# A minibinder against a Bacilli diamine N-acetyltransferase

The starting design is a 70-residue minibinder that meets its target, a diamine N-acetyltransferase from Bacilli, with two helices and a C-terminal tail.

Starting design: METLRERLKRSYARNQENLEERIEERKKNGKPLSEKEIKEHKDGIDLFAKEFQYIIDNGGKVEKKVYLPQ

Target: MVYLETITKDNWLKAISLRVREDQVGFVASNAVSLAQLNFLENFHAKGIYLDEEMIGFALYGMDEEDNEYWIYRMMIDQKHQGKGYGVKAIQLIIDDIKTMKEEHHQTITLSYEPVNQHAKYVYEKLGFQDVEGLINEGEQVMRFTF

Co-folded model of the target and the binder:
């Protein structure tokens, strides 16, 4: 069973030990960066992605202070567990979690992807995200999910 | 009121202390951490402190965003 668990003093080093493939390192900040960044963010949540009792991934998401809507800032699955649909399950769990915490007027979840990463685009589209035409965030194409 | 640099120093010291406690707990329970696992944990503590310091020095800005594996 795949589920989200809060990062705590008991599991944060496991999160830092997780690795994407060598050819993916340029697409996502390390989990150490994400956990350190939390000290500068409000209304953000760091989660371990678990398969049964094993942490297999990490996510950072919350309400962006510039647009006051929810964003997924980071999500990764450890290289040993990739290609098995866990990323799709994790994004769905994040959407569901945001649905439980958001206020009624919050209407979207935003993320961005590197244009060369067409697999990410395909997966996000299957989950209901759509490109926001012409909107680029630091070189990445912005997508939105609408509730 | 604690500054971010004071928080970094306190967390680094506490994280090292917590690891030492876990090493001893695992020994007492007959499930000792391997030397490799201990090194990986120490490296993780050091990496976190390095990244925290770097973000402090750069005003809290981090540029890389989302990845979804294949």
């Amino acid at each position: 069973m795949v589920y989200l668990e809060t990062i705590t003093k008991d599991n944060w080093l496991k999160a830092i030990s997780l690795r994407v493939r060598e050819d993916q390192v340029g697409f996502v900040a390390s989990n150490a960066v994400s956990l350190a960044q939390l000290n500068f963010l409000e209304n953000f949540h760091a989660k371990g992605i678990y398969l049964d009792e094993e942490m297999i991934g990490f996510a950072l998401y919350g309400m962006d202070e510039e647009d006051n809507e929810y964003w997924i800032y980071r999500m990764m699955i450890d290289q040993k567990h990739q290609g098995k649909g866990y990323g799709v399950k994790a994004i769905q769990l994040i959407i569901d979690d945001i649905k439980t915490m958001k206020e009624e007027h919050h209407q979207t979840i935003t993320l961005s992807y590197e244009p060369v990463n067409q697999h990410a685009k395909y997966v996000y589209e299957k989950l209901g995200f759509q490109d926001v035409e012409g909107l680029i965030n630091e070189g990445e194409q912005v997508m939105r999910f609408t509730f | 009121m604690e500054t971010l640099r004071e928080r970094l120093k306190r967390s680094y010291a506490r994280n090292q202390e917590n690891l030492e406690e876990r090493i001893e707990e695992r020994k007492k329970n007959g499930k000792p951490l391997s030397e490799k696992e201990i090194k990986e944990h120490k490296d993780g503590i050091d990496l976190f402190a390095k990244e925290f310091q770097y973000i402090i020095d750069n005003g809290g800005k981090v540029e890389k965003k989302v990845y979804l594996p294949q």

The binder's second helix lies across the target helices bearing Trp12 and Leu13 and running from Ala32 to Phe40. Its first helix adds contacts at the same surface, while its tail extends past target Tyr73 and Met75. All structures and binding effects described here are computed, and none has been measured.

Each candidate is made from the parent, the best design so far, and compared with it. Changes are always in the binder and are discarded unless said to be carried forward.

## The helical face and the tail

Problem: Ile55 rests on target Ala36, Gln37 and Phe40, and Pro69 on target Ile77 and Gln82. What follows from tryptophan in place of Ile55 and serine in place of Pro69?

Solution: Predicted affinity falls sharply, and no reliable bound arrangement emerges. Tryptophan may be too bulky here, or serine may loosen the tail; the two effects cannot be separated.

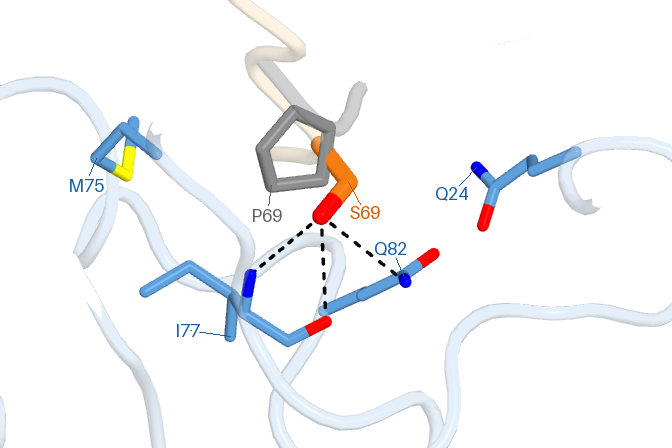
Serine in place of Pro69 near target Met75, Ile77 and Gln82, with the old side chain gray, the new one orange and target residues blue. In every panel, a dashed line is a polar contact in that particular model; the text counts only contacts that most of the models share.

Problem: Arg7 hydrogen-bonds to target Asn39, and Glu51 lies against target Ala32 and Val33. How do glutamate in place of Arg7 and lysine in place of Glu51 fare?

Solution: The calculation strongly disfavors this candidate and cannot place it with confidence. Either charge reversal could be responsible.

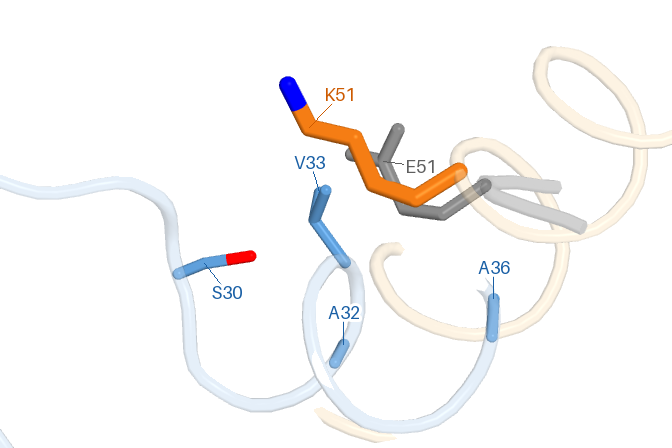
Lysine in place of Glu51, beside target Ala32 and Val33.

Problem: Val62 touches target Gln37. Tyr67 contacts target Phe27 and Val28 and hydrogen-bonds to target Gln24. What about proline in place of Val62 and serine in place of Tyr67?

Solution: The pair is predicted to weaken binding. Pro62 adds target Phe40 and Leu41, but Ser67 only grazes the target. Losing tyrosine's ring and hydrogen bond probably outweighs the gain.

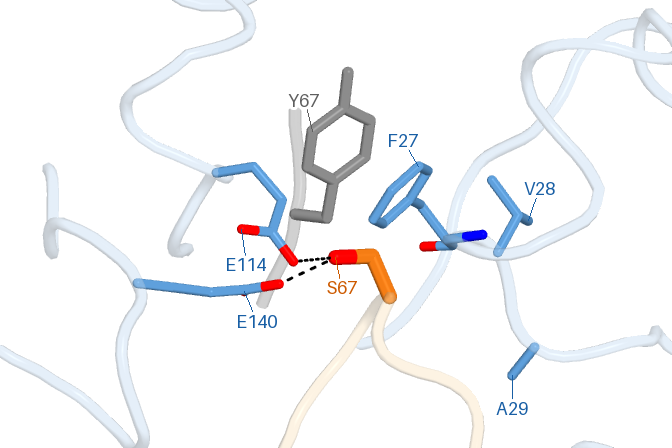
Serine in place of Tyr67 near target Phe27, Val28 and Ala29, with the old binder overlaid on the new pose.

Problem: Gly44 scarcely reaches target Leu13 and Ile16, and Pro69 meets target Ile77 and Gln82. What do histidine in place of Gly44 and tyrosine in place of Pro69 do?

Solution: Predicted affinity falls. His44 meets target Ile16, and Tyr69 touches target Gln24 and pairs its backbone with that of target Met75. Although other contacts form too, binder Arg7 and Tyr67 lose their hydrogen bonds, the latter perhaps displaced by the new tyrosine.

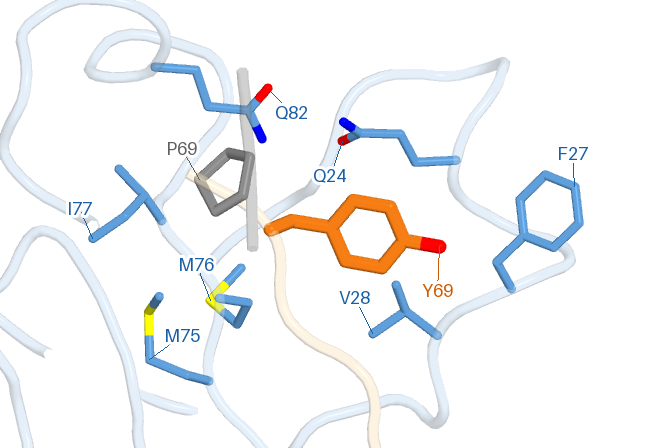
Tyrosine in place of Pro69, with target Gln24, Met75, Ile77 and Gln82.

Problem: Gly44 has little contact, while Phe48 sits against target Trp12, Leu35 and Ala36. What comes of leucine in place of Gly44 and tyrosine in place of Phe48?

Solution: This candidate is expected to be a stronger binder, and both changes are carried forward. Leu44 covers target Leu13, Ile16 and Ser17. Tyr48 keeps the ring's contacts, adds target Ile16 and hydrogen-bonds to target Asn39, which loses its bond to binder Arg7. Fuller burial of this nonpolar patch plausibly helps, though neither change can claim the credit alone.

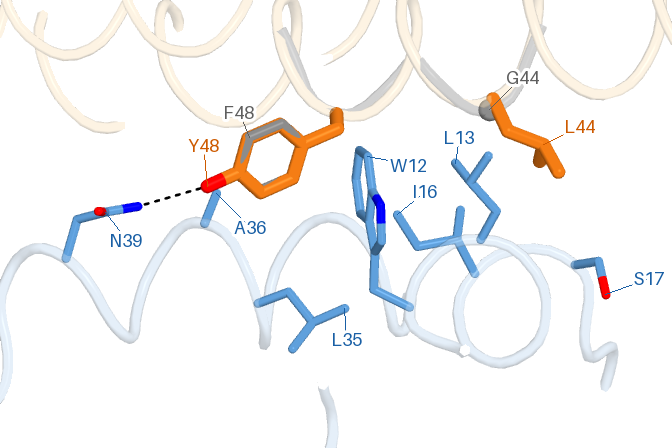
Leucine in place of Gly44 and tyrosine in place of Phe48, with target Trp12, Leu13, Ile16 and Asn39.

Problem: Ile55 contacts target Ala36, Gln37 and Phe40. Leu68 nestles among target residues including Met75, Ile91, Val123 and Tyr124. How do tyrosine in place of Ile55 and glutamate in place of Leu68 compare?

Solution: Binding is predicted to be much weaker, with no trustworthy pose. Burying a charge in a greasy pocket is probably costly, and a large ring at binder position 55 may again fit poorly.

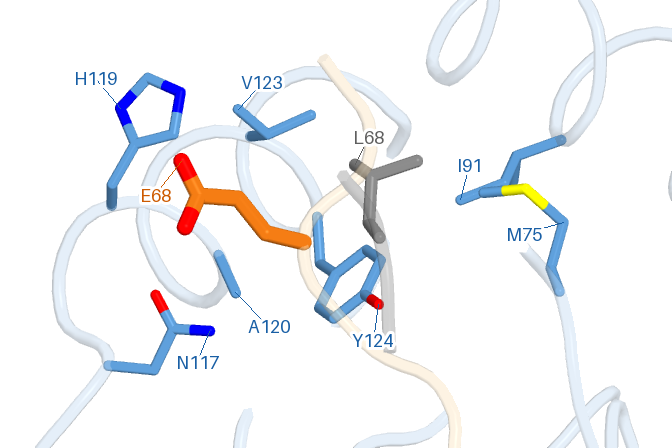
Glutamate in place of Leu68, among target Met75, Ile91, Val123 and Tyr124.

## The base of the tail

Problem: Val62 touches target Gln37. Lys64 forms a salt bridge with target Asp64 and lies along target Trp71 and Tyr73. What happens with methionine in place of both Val62 and Lys64?

Solution: The candidate is disfavored by the calculation. Met62 shifts to target Val33, and Met64 retains only target Tyr73. The missing charge pair is a likely cause.

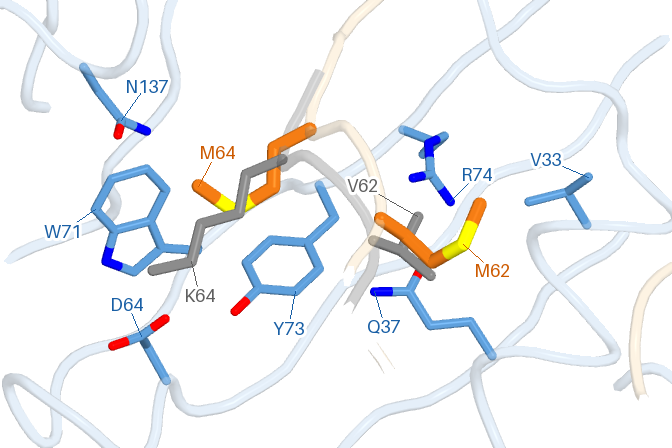
Methionine in place of Val62 and Lys64, with target Val33, Gln37, Asp64 and Tyr73.

## The second helix and the target's Tyr73 strand

Problem: Tyr48 sits by target Trp12 and bonds to target Asn39, while Ile56 leans on target Phe40. What is the effect of phenylalanine in place of Tyr48 and threonine in place of Ile56?

Solution: Predicted affinity falls steeply. Phe48 preserves the packing but cannot make the hydrogen bond, and Thr56 hardly reaches target Phe40. Either loss may contribute.

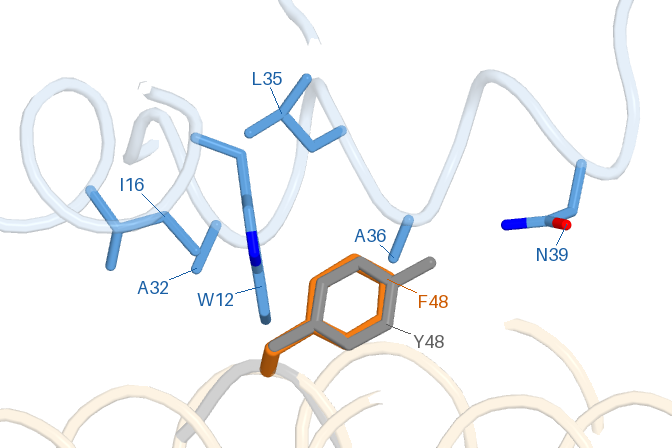
Phenylalanine in place of Tyr48, with target Trp12, Leu35 and Asn39.

Problem: Phe52 covers target Ala36, Asn39 and Phe40. Val66 touches target Ile72, Tyr73 and Leu111, pairing backbones with that tyrosine. What about valine in place of Phe52 and arginine in place of Val66?

Solution: A weaker binder is expected. Arg66 reaches target Trp71, Tyr73, Ser112 and Glu140, trading the backbone pairing for other hydrogen bonds. Val52 loses target Asn39, and binder Leu4 leaves target Phe40, suggesting that the helical face is less well filled.

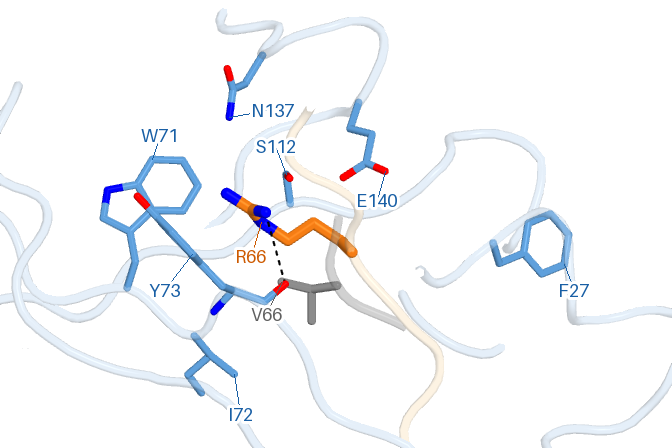
Arginine in place of Val66, with target Trp71, Tyr73, Ser112 and Glu140.

Problem: Tyr48 bonds to target Asn39, and Val66 to the backbone of target Tyr73. How do methionine in place of Tyr48 and proline in place of Val66 fare?

Solution: They are predicted to weaken binding. Met48 touches target Trp12, Ala32 and Leu35, while Pro66 merely brushes the target. Both hydrogen bonds disappear, a likely cost: methionine has no hydroxyl, and proline no backbone NH.

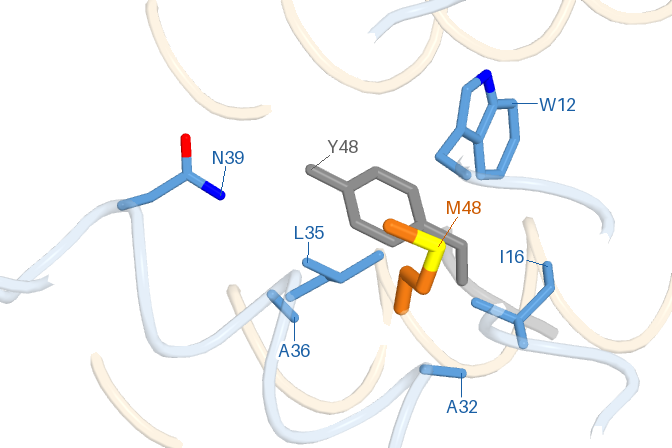
Methionine in place of Tyr48, with target Trp12, Ala32, Leu35 and Asn39.

Problem: Arg7 now only skims target Asn39, and Ile55 rests on target Ala36, Gln37 and Phe40. What do lysine in place of Arg7 and methionine in place of Ile55 do?

Solution: Predicted affinity is essentially unchanged, and the parent stays. Lys7 bonds to target Asn39 and Met55 adds target Val33, while binder Ile56 leaves target Phe40. Gains and losses may cancel.

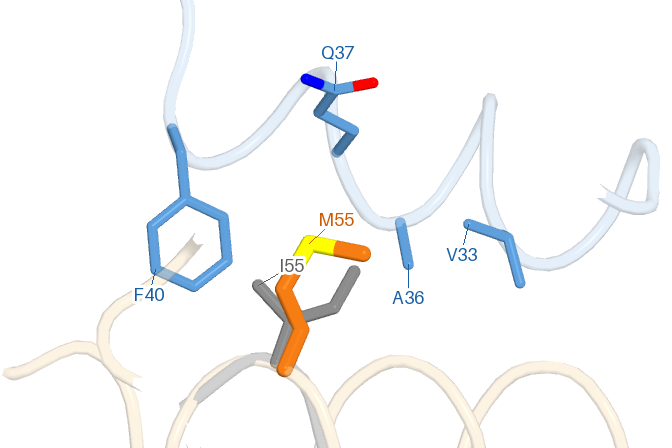
Methionine in place of Ile55, with target Val33, Ala36, Gln37 and Phe40.

Problem: Ile45 contacts target Trp12 and Leu13, and Val66 lies along target Tyr73. What follows from leucine in place of both Ile45 and Val66?

Solution: The candidate is expected to be a far weaker binder. Leu45 keeps only target Trp12, and Leu66 loses its backbone bond and most of its packing. Even between similar nonpolar residues, shape seems to matter.

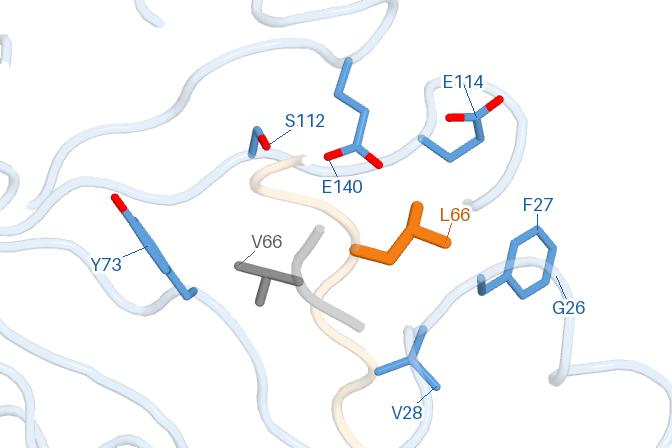
Leucine in place of Val66, with target Phe27, Tyr73 and Glu140.

Problem: Glu51 meets target Ala32 and Val33, and Ile56 meets target Phe40. What comes of aspartate in place of Glu51 and alanine in place of Ile56?

Solution: This pair is heavily disfavored by the calculation. Asp51 retains only target Val33, Ala56 makes scant contact, and binder Phe52 loses target Ala36. The shorter side chains probably leave the helix poorly seated.

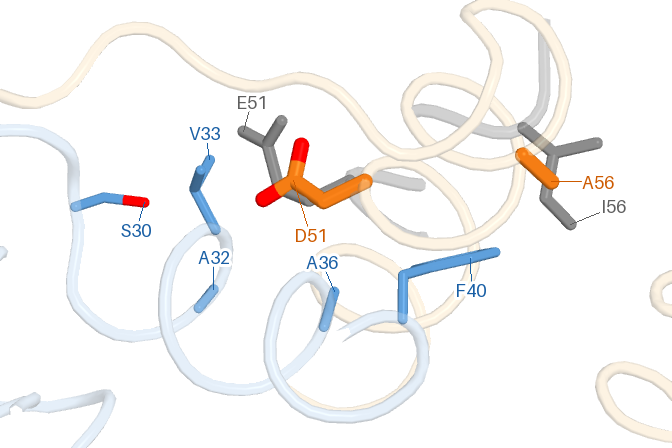
Aspartate in place of Glu51 and alanine in place of Ile56, with target Ala32, Val33 and Phe40.

Problem: Ile55 sits on target Ala36, Gln37 and Phe40, and Val66 on target Ile72, Tyr73 and Leu111. How do leucine in place of Ile55 and arginine in place of Val66 compare?

Solution: Predicted affinity rises, and both changes are carried forward. Leu55 keeps the same partners. Arg66 contacts target Trp71 and Ser112 and hydrogen-bonds to the backbones of target Ile72 and Tyr73. Binder Arg7 and Lys65 also gain hydrogen bonds, while binder Ile56 leaves target Phe40. Arginine's reach may suit this strand, and its earlier result may reflect the accompanying Val52, but neither change is tested alone.

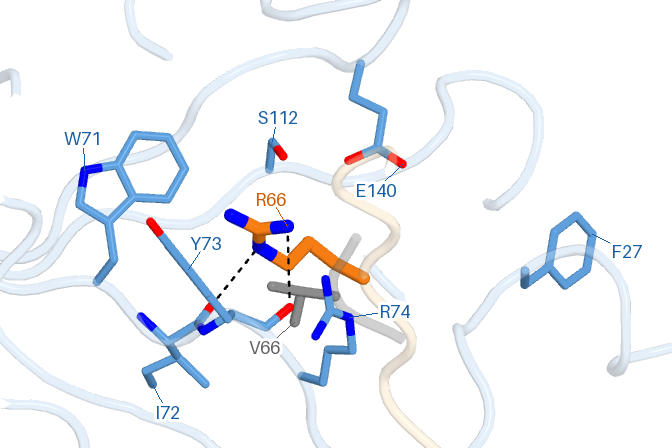
Arginine in place of Val66, with target Trp71, Ile72, Tyr73 and Ser112.

## The tail and the rim of the helical patch

Problem: Tyr67 touches target Val20, Val28 and Met76 and bonds to target Gln24. Pro69 now rests on target Met75. What about asparagine in place of Tyr67 and leucine in place of Pro69?

Solution: The calculation has no real preference, so the parent remains. Asn67 bonds to the backbones of target Ile72, Met75 and Ser112, and Leu69 adds target Gly87, Val123 and Tyr124. These contacts may offset the lost ring.

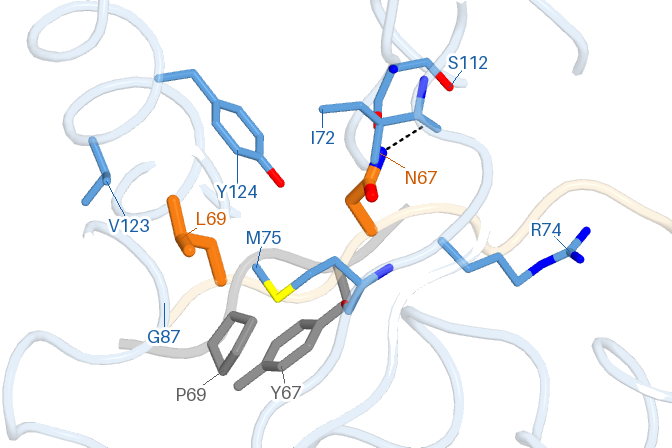
Asparagine in place of Tyr67 and leucine in place of Pro69, with target Ile72, Met75, Ser112 and Tyr124.

Problem: Leu44 covers target Leu13, Ile16 and Ser17. Lys64 pairs with target Asp64 and touches target Tyr73. What happens with asparagine in place of Leu44 and leucine in place of Lys64?

Solution: Binding is predicted to weaken. Asn44 hydrogen-bonds to target Ser17 and the backbone of target Leu13, and Leu64 moves to target Glu138. The new bonds apparently cannot repay the lost salt bridge and nonpolar cover.

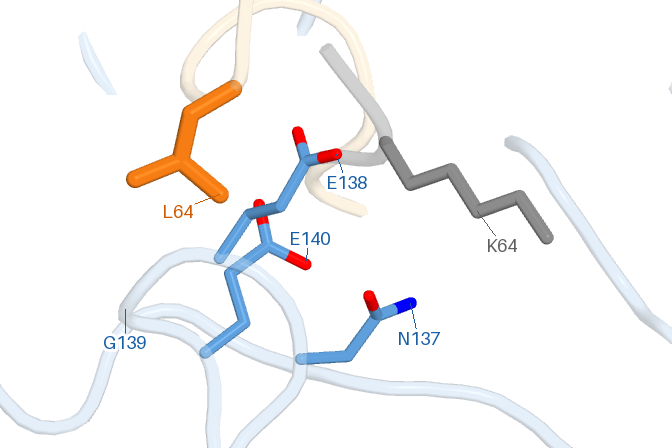
Leucine in place of Lys64 near target Asn137 and Glu138, with the old binder overlaid on the new pose.

Problem: Leu4 touches target Phe40, and Tyr67 lies by target Val28 and bonds to target Gln24. What do methionine in place of Leu4 and asparagine in place of Tyr67 do?

Solution: Predicted affinity stays about level, and the parent is kept. Met4 adds target Asn39, while Asn67 bonds to target Tyr124 and the backbones of target Met75 and Ser112. Polar contacts again seem able to stand in for the ring.

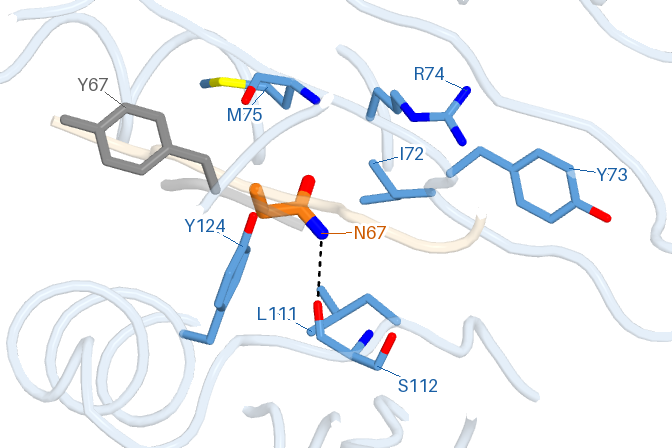
Asparagine in place of Tyr67, with target Met75, Ser112 and Tyr124.

Problem: Phe52 covers target Ala36, Asn39 and Phe40, whereas Lys61 has no lasting contact. How do asparagine in place of Phe52 and alanine in place of Lys61 fare?

Solution: They are predicted to weaken binding greatly. Asn52 loses target Phe40 and bonds to target Asn39, which gives up its bonds to binder Arg7 and Tyr48. Ala61 has no lasting contact either, so the missing ring is the likelier cause.

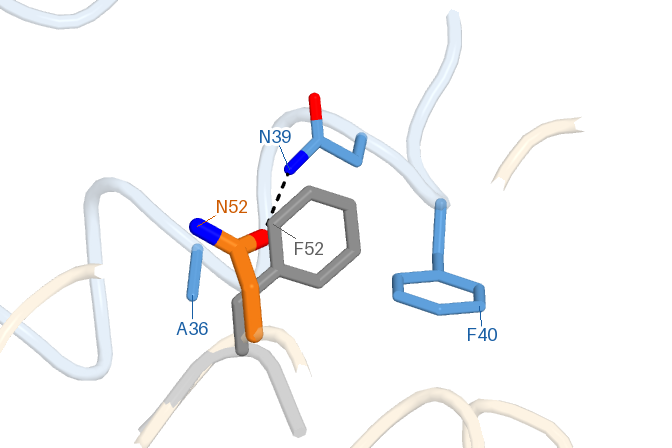
Asparagine in place of Phe52, with target Ala36, Asn39 and Phe40.

## The whole interface

The best design combines Leu44, Tyr48, Leu55 and Arg66. It is expected to be a much stronger binder than the starting design, and its interface is modelled with confidence.

Final design: METLRERLKRSYARNQENLEERIEERKKNGKPLSEKEIKEHKDLIDLYAKEFQYLIDNGGKVEKKRYLPQ

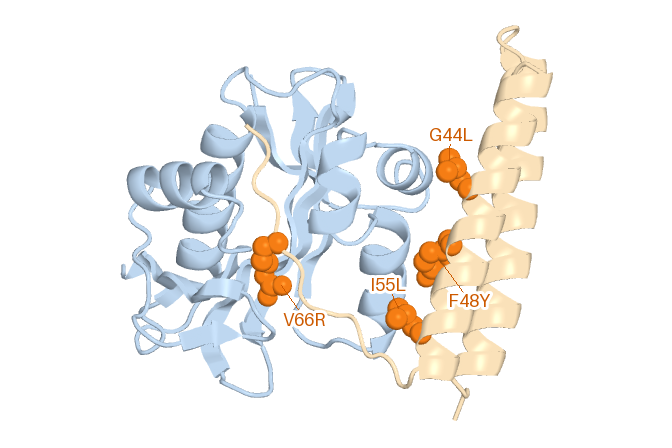
The final complex, with the target pale blue, the binder pale orange and side chains that differ from the start as orange spheres.

Because changes come in pairs, preferences at single positions are inferences. On the binder's second helix, the predictions favor leucine at 44 over target Leu13 and Ile16, tyrosine at 48 between target Trp12 and Asn39, and phenylalanine at 52 against target Phe40. Position 55 suits leucine or a similar nonaromatic side chain, and Ile45, Glu51 and Ile56 are best retained, although the final contacts do not explain a need for Ile56.

In the tail, the predictions favor lysine at 64 for target Asp64, arginine at 66 for the strand's backbone, tyrosine or asparagine at 67, and leucine at 68. They disfavor candidates with large rings at 55, smaller side chains at 51, 52 or 56, an uncharged residue at 64, proline or leucine at 66, or a negative charge at 68.